Substitutions in a minibinder against a PF06252 family protein

The target is a PF06252 family protein, with this sequence: MDKLHLGAVKRYHTLCSALRLTPEDREALLAPYGVTSSKDMETHDLVDLCGSLALELDKRTAGVSLDKLRKRVMAAIGAWLITEGRYSSVAIIKAIACRATGYRSFNKIPKERLRNLIGLFNNKSRDKAQAEQLKTLITTTTTNQLAN

The starting binder is: SFEEEVERILANPDPRIASGLLFMAYAQAGEDGNDDNVKLARKGLRKVFNETLDPGLYELLKSAFAFFVEVVLPDDDNVDEEDEAFAERIRSQ

Predicted structure:
């Protein structure tokens, strides 16, 4: 498998996630090509599909500047830092985003990766909140049982 | 509904968790292009910060809210006088 094909497969999955496509949506995208996995697509067809998905992402995010999307990513990472009890700064937040995406510069992270970061860190914050709520419930229940 | 979710978040006794969930709701509302929900999330964030009296929690929240006010809020649509008053209060600290 060559580097171009691998890159296209990776980009395809990133774009599908950024568009919030369901498994049913993804199956429908691949059906015209007669495959069930993007890894089995001819590289030319996969690159063209990625181009179409990128255009669709641009249409759905029309009116949201790249700068505004970056600030929303930073807000999502900052939210997670609060739930973890950690101090935040622009430098810390940008470093986390770069490490999570493999880019060396925050301003070079492409739109589809930025949207995925929002989802990723929103999920981390929700998971932390649910874990803290469960810990409170267990502690209250255990205390009530011991007091009897 | 989004209003019901905000009210549920505001009922959480832990300001760290409430703030984190409200920032998440804010980011989602912005992604959805829903200006009314963005405004509701900003109001909830102000309430959590203003009601946090514990000095340790206050300092933690201040770092995240200073970032929000300085970096995020200036680019929002429909920023009102309450948003600007809150921002000035944060900057003065």

All structures and binding outcomes here come from computed models of the complex, not from measurements.

Problem 1. In the starting binder, F23 rests against target A79 and I82, L60 against target G85, R86 and Y87, and A64 against target I82. Give a verdict on F23W, L60R and A64E together: tighter, looser or the same predicted binding?

Solution. Looser. The variant has no reliable modelled position on the target. Crowding or added charge around the hydrophobic target I82 may be responsible, but no substitution can be singled out.

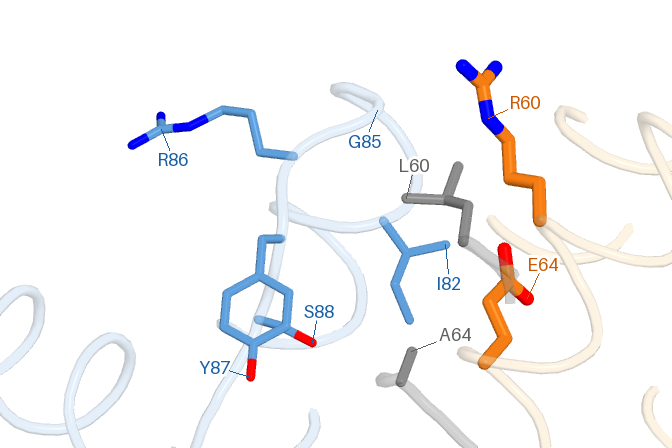
Binder L60R and A64E near target I82, G85, R86 and Y87, with old side chains gray, new ones orange and target residues blue. These views use one predicted model apiece and draw its polar contacts as dashes; the text counts only contacts that most of the models share.

Problem 2. Binder F23 touches target A79 and I82, Y26 grazes target R72, and L60 lies along the target's G85–Y87 loop. Would F23W, Y26T and L60N be worth keeping?

Solution. No, predicted binding declines, and the new contacts are uncertain. Tryptophan may be too bulky, or asparagine may cover the loop less well than leucine.

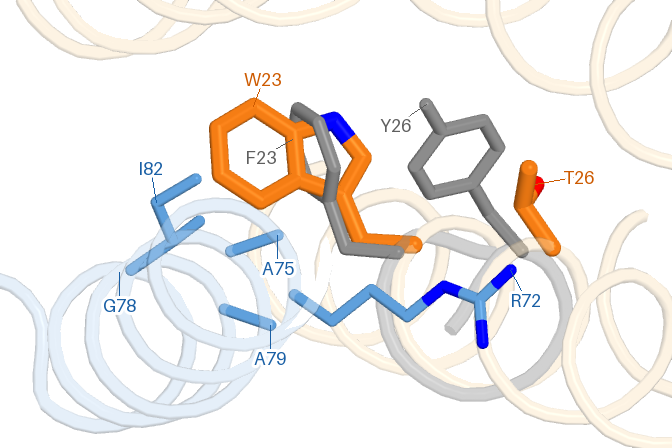
Binder F23W and Y26T near target R72, A75, A79 and I82.

Problem 3. Binder L21, in helix 2, contacts target A129, while L60, in helix 4, meets the target's G85–Y87 loop. Is L21M with L60Q harmful or helpful?

Solution. Harmful, the prediction suggests, with no dependable arrangement of the complex. Both leucines give way to more flexible side chains, one of them polar, which could loosen the packing.

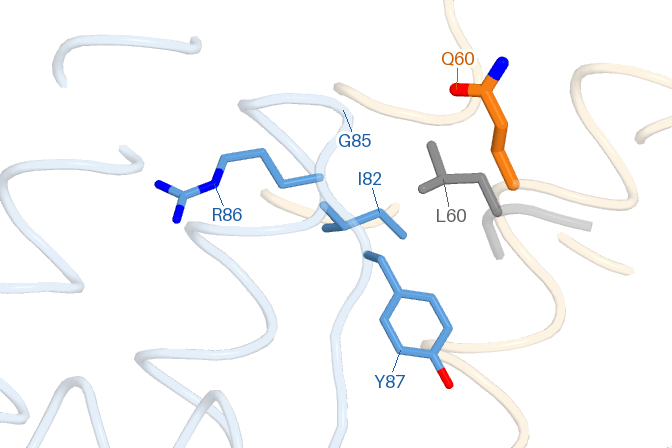
Binder L60Q beside target I82, G85, R86 and Y87.

Problem 4. Binder R16 leans on target I82, L21 touches target A129, and loop residue D77 forms a salt bridge with target K68. True or false: a variant with R16E, L21V and D77M would outperform the running best.

Solution. False, it is expected to underperform. Its placement is unresolved. Methionine cannot keep the salt bridge, though the charge reversal or the shorter valine could matter as much.

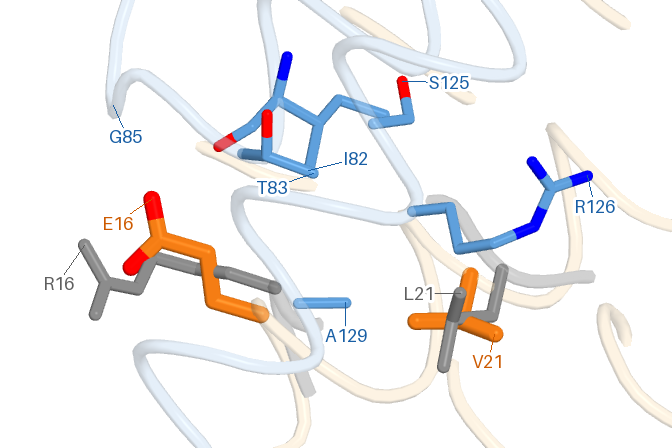
Binder R16E and L21V near target I82, T83 and A129.

Problem 5. Binder I17 contacts target T83, A129 and E132, E31 forms a salt bridge with target R115, and A87, in helix 5, makes no lasting contact. Is a variant with I17L, E31D and A87E going to bind worse?

Solution. No, better by prediction, and all three substitutions enter the running best. L17 keeps target T83 and E132 but leaves A129, D31 loses the bridge and only brushes target R72, and E87 has no stable partner. These contacts do not explain the gain.

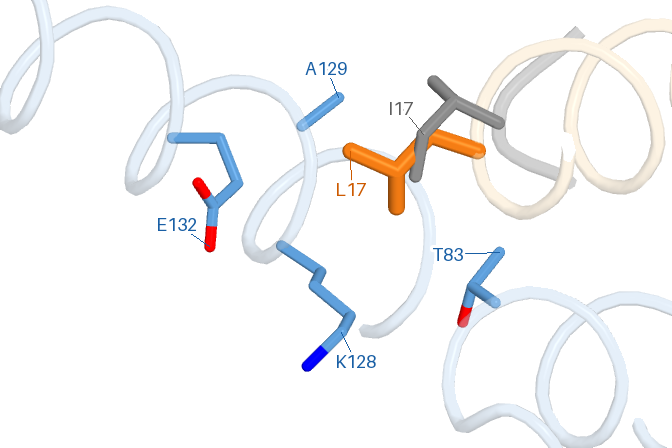
Binder I17L among target T83, K128, A129 and E132.

Problem 6. In the running best, M24 lies against target N122 and R126, and F67 against target I93. What is the verdict on M24R with F67L: tighter, looser or the same?

Solution. Far looser in the model, which cannot place the binder reliably. A positive charge beside target R126 and a smaller hydrophobic group at target I93 are both plausible costs.

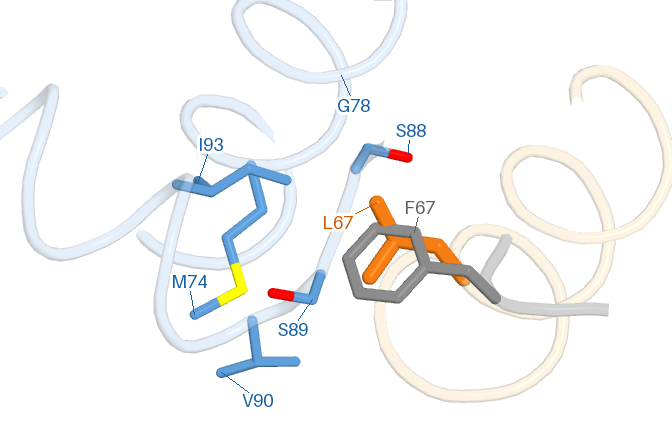
Binder F67L near target M74, V90 and I93.

Problem 7. Start again from binder M24 on target N122 and R126, and binder F67 on target I93. If M24L and F67L were adopted, would they be worth keeping?

Solution. No, computed binding declines. L24 keeps its partners and adds target S125, L67 touches target G78 and I93, and binder R16 gains a hydrogen bond to the backbone of target I82. However, binder L17 loses target E132, and L60 loses target G85 and R86. The leucines may fit locally at the expense of packing elsewhere.

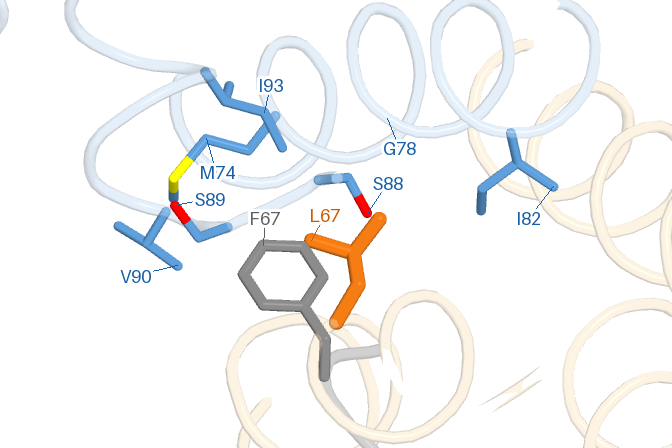
Binder F67L near target M74, G78, I82 and I93.

Problem 8. Binder M24 touches target N122 and R126, D31 skims target R72, and loop residue P74 has no regular contact. Is the combination of M24R, D31E and P74S harmful or helpful?

Solution. Harmful, according to the prediction. E31 forms salt bridges with target R20 and R115 and touches I118. R24 hydrogen-bonds to the backbone of target N122 but sits near the positive R126. Binder D75 also approaches the like-charged target D67, and binder L60 loses target R86. Repulsion and lost packing may outweigh the new bridges.

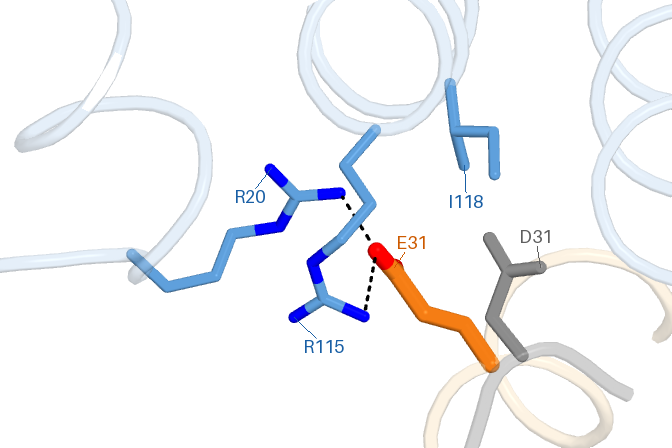
Binder D31E near target R20, R115 and I118, with the old binder laid onto the new pose.

Problem 9. Binder M24 offers an uncharged side chain to target N122 and R126. True or false: M24R alone would outperform the running best.

Solution. False, it is predicted to underperform. R24 touches target N122, S125 and R126 and again bonds to the N122 backbone. Binder L17 loses target T83, and binder D75 nears target D67. Here the loss belongs to M24R, probably because one hydrogen bond does not repay bringing two arginines together.

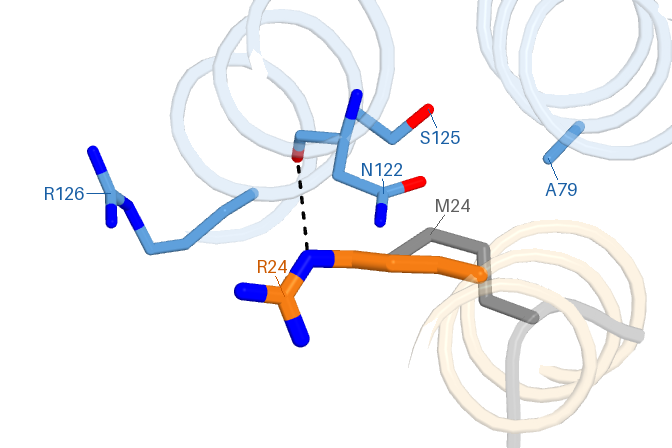
Binder M24R beside target N122, S125 and R126.

Problem 10. Along binder helix 2, L17 contacts target T83 and E132, G20 lightly meets target A79, I82 and T83, and L21 contacts target A129. Is a variant with L17S, G20L and L21Y going to bind worse?

Solution. Yes, far worse in the prediction, and no trustworthy complex emerges. Glycine may allow a close approach between helices that leucine blocks, although serine also removes hydrophobic surface and tyrosine adds bulk.

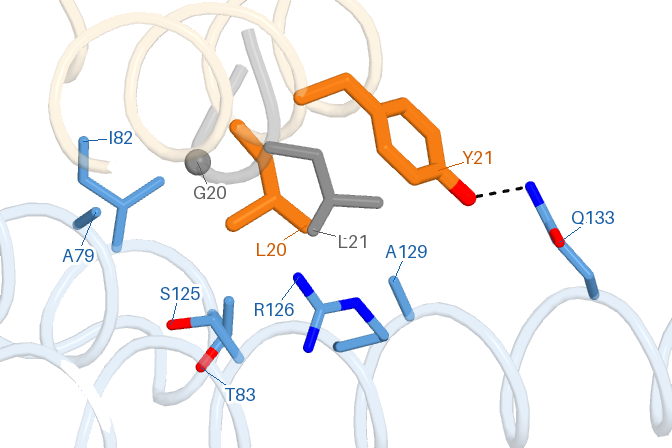
Binder G20L and L21Y near target A79, I82, T83 and A129.

Problem 11. Binder M24 rests on target N122 and R126, while P74 has no persistent partner. Give a verdict on M24R with P74S: tighter, looser or the same?

Solution. Looser, as modelled. R24 repeats its bond to the backbone of target N122 and its contacts with S125 and R126, while S74 gains no stable contact. The loop substitution does not appear to offset the likely repulsion.

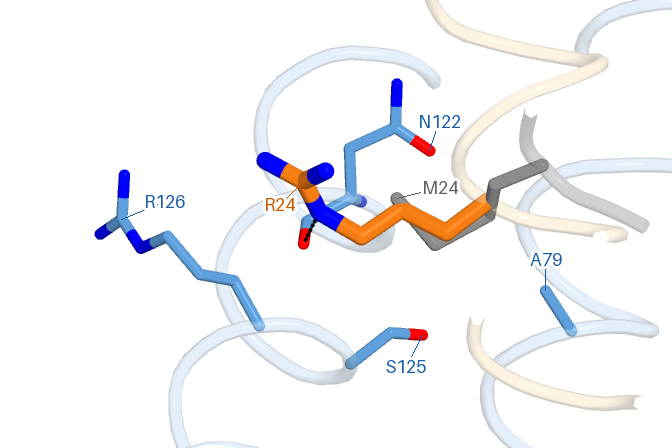
Binder M24R with target A79, N122, S125 and R126.

Problem 12. Binder L17 touches target T83 and E132, L60 the target's G85–Y87 loop, and A64 target I82. Would L17K, L60Y and A64V be worth adopting?

Solution. No, predicted binding declines sharply, leaving no credible contacts to inspect. Lysine might pair with target E132 in principle, yet it may pack less well than leucine, and valine may crowd target I82. The three effects cannot be separated.

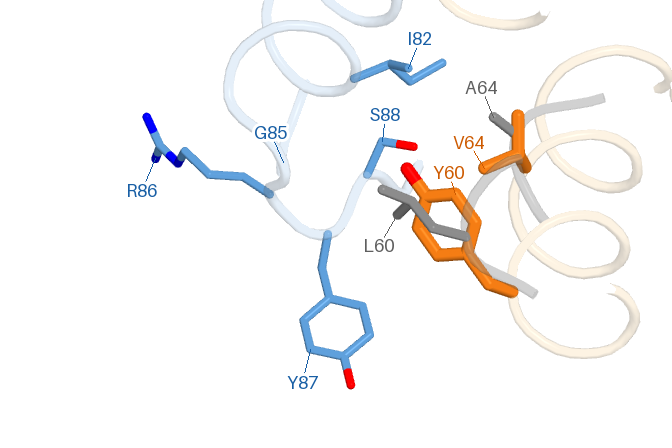
Binder L60Y and A64V near target I82, G85, R86 and S88.

Problem 13. Binder F23 sits against target A79 and I82, and L60 against target G85, R86 and Y87. Is F23L with L60Y harmful or helpful?

Solution. Very helpful, by prediction, and both join the running best. L23 settles against target A75 and A79, while Y60 touches target G85 and hydrogen-bonds to the R86 backbone. Binder R16 gains contact with target G85 and a bond to the I82 backbone, and the backbone of binder G30 bonds to target R72. The smaller leucine may seat helix 2 better while tyrosine secures the loop, but neither is tested alone.

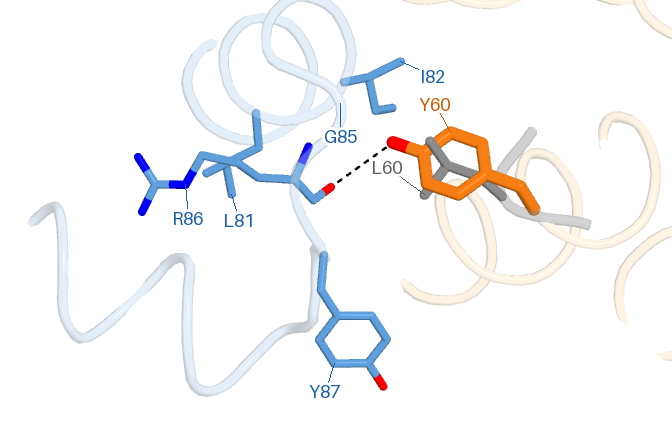
Binder L60Y beside target I82, G85, R86 and Y87.

Problem 14. In this running best, binder D31 now forms salt bridges with target R20 and R115 and touches I118. True or false: D31E would outperform it.

Solution. True, it is expected to bind better, so the starting glutamate returns to the running best. E31 keeps the same partners. Binder F67 gains target S89, and binder V71 trades a backbone hydrogen bond to target K71 for packing against it. The longer side chain may reach both arginines more comfortably. D31E also featured in Problem 8, a reminder that a group's result need not hold for each member.

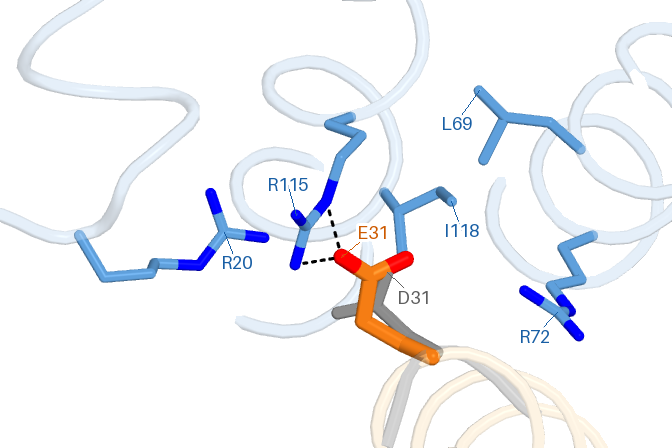
Binder D31E near target R20, R72, R115 and I118.

Problem 15. Binder L23 contacts target A75 and A79, A27 contacts target A75 and A76, and the G30 backbone bonds to target R72. Is a variant with L23Y, A27M and G30W going to bind worse?

Solution. Yes, much worse by computation, with no convincing placement. All three substitutions add bulk where the helices approach closely, and the flat patch of target alanines probably offers no pocket to receive it.

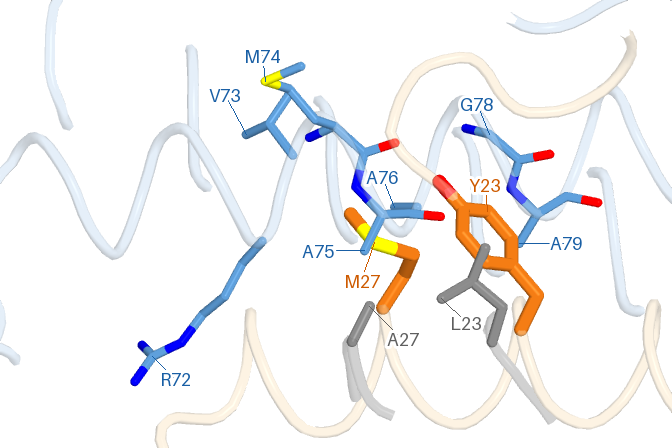
Binder A27M and L23Y near target A75, A76 and A79, with the variant laid onto the earlier design's pose.

Problem 16. Binder E31 pairs with target R20 and R115 and touches I118, while Y60 meets target G85 and bonds to the R86 backbone. What is the verdict on E31R with Y60Q: tighter, looser or the same?

Solution. Far looser, in a prediction too uncertain to show contacts. Arginine would turn attraction to two target arginines into repulsion, and glutamine lacks the ring that lies on the loop. Either could contribute.

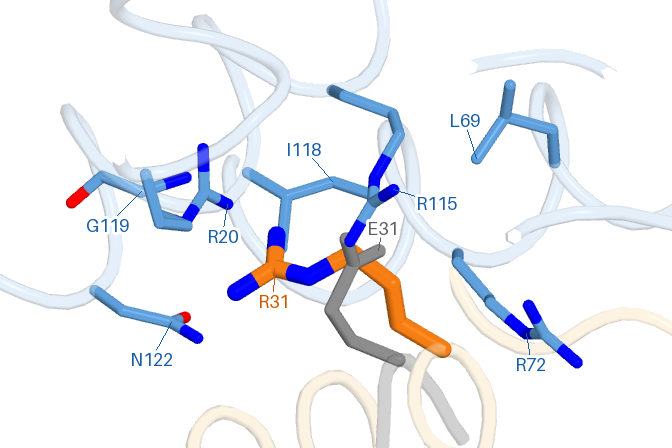
Binder E31R near target R20, R115 and I118, with the variant laid onto the earlier design's pose.

Problem 17. Binder M24 contacts target N122, S125 and R126, and V71, in helix 4, contacts target K71, M74 and V90. If M24H and V71E were adopted, would they be worth keeping?

Solution. No, modelled binding falls steeply, and the binder's position becomes uncertain. Despite the nearby target lysine, glutamate would put a charge against hydrophobic M74 and V90. Histidine may also follow the surface less well than flexible methionine.

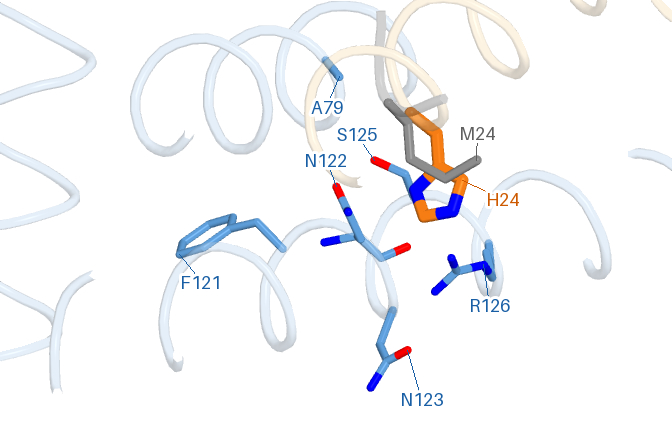
Binder M24H near target N122, S125 and R126, with the variant laid onto the earlier design's pose.

Problem 18. Binder L17 touches target T83 and E132, and G20 grazes target A79, I82 and T83. Binder F67 nestles among target M74, A75, G78, S88, S89 and I93. Are L17K, G20T and F67T together harmful or helpful?

Solution. Very harmful, the model suggests, and it finds no dependable fit. Threonine probably cannot fill the space left by phenylalanine, though added bulk at binder position 20 and charge at 17 may share the blame.

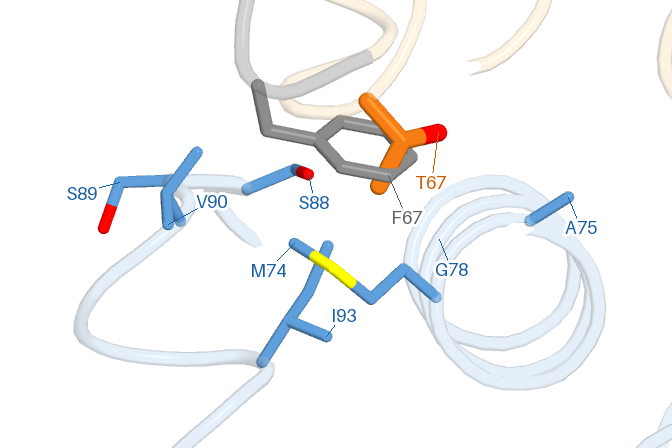
Binder F67T among target M74, A75, G78, S88, S89 and I93.

The best design overall carries I17L, F23L, L60Y and A87E, with E31 restored. It has a confidently modelled interface and is predicted to bind far better than the starting binder.

Its sequence is: SFEEEVERILANPDPRLASGLLLMAYAQAGEDGNDDNVKLARKGLRKVFNETLDPGLYEYLKSAFAFFVEVVLPDDDNVDEEDEAFEERIRSQ

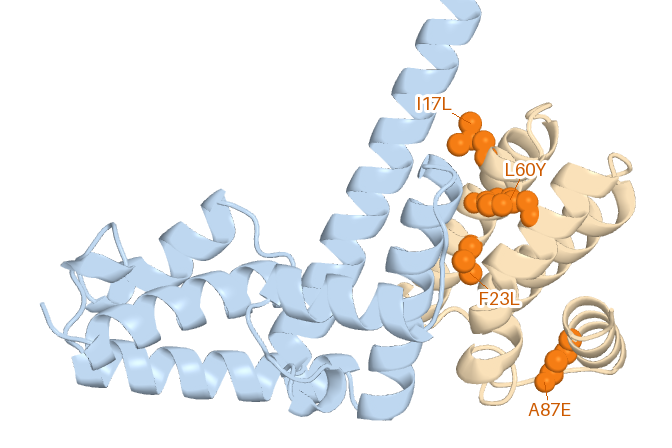
The whole final complex, with the target pale blue, the binder pale orange and the side chains of I17L, F23L, L60Y and A87E as orange spheres.

Against this target, the predictions favor an interface carried by binder helices 2 and 4. On helix 2, they favor compact residues, G20, L23 and A27, facing the target's A75–T83 stretch, with uncharged L17, L21 and M24 along target N122–E132. Binder R16 and Q28 add hydrogen bonds. Position 31 suits an acid facing target R20 and R115, preferably glutamate in the final setting.

On helix 4, they favor Y60 at the target's G85–R86 loop, a small A64 beside target I82, and hydrophobic F67 and V71 around target M74, V90 and I93. The binder's loop acids D75 and D77 pair with target K71 and K68, respectively.

The predictions most directly disfavor arginine at binder position 24, beside target R126. On the weaker evidence of combined substitutions, they also disfavor a positive charge at 31, extra bulk at 20, 23, 27 and 30, a smaller side chain at 67, and charged or small polar replacements at 17, 60, 64 and 71.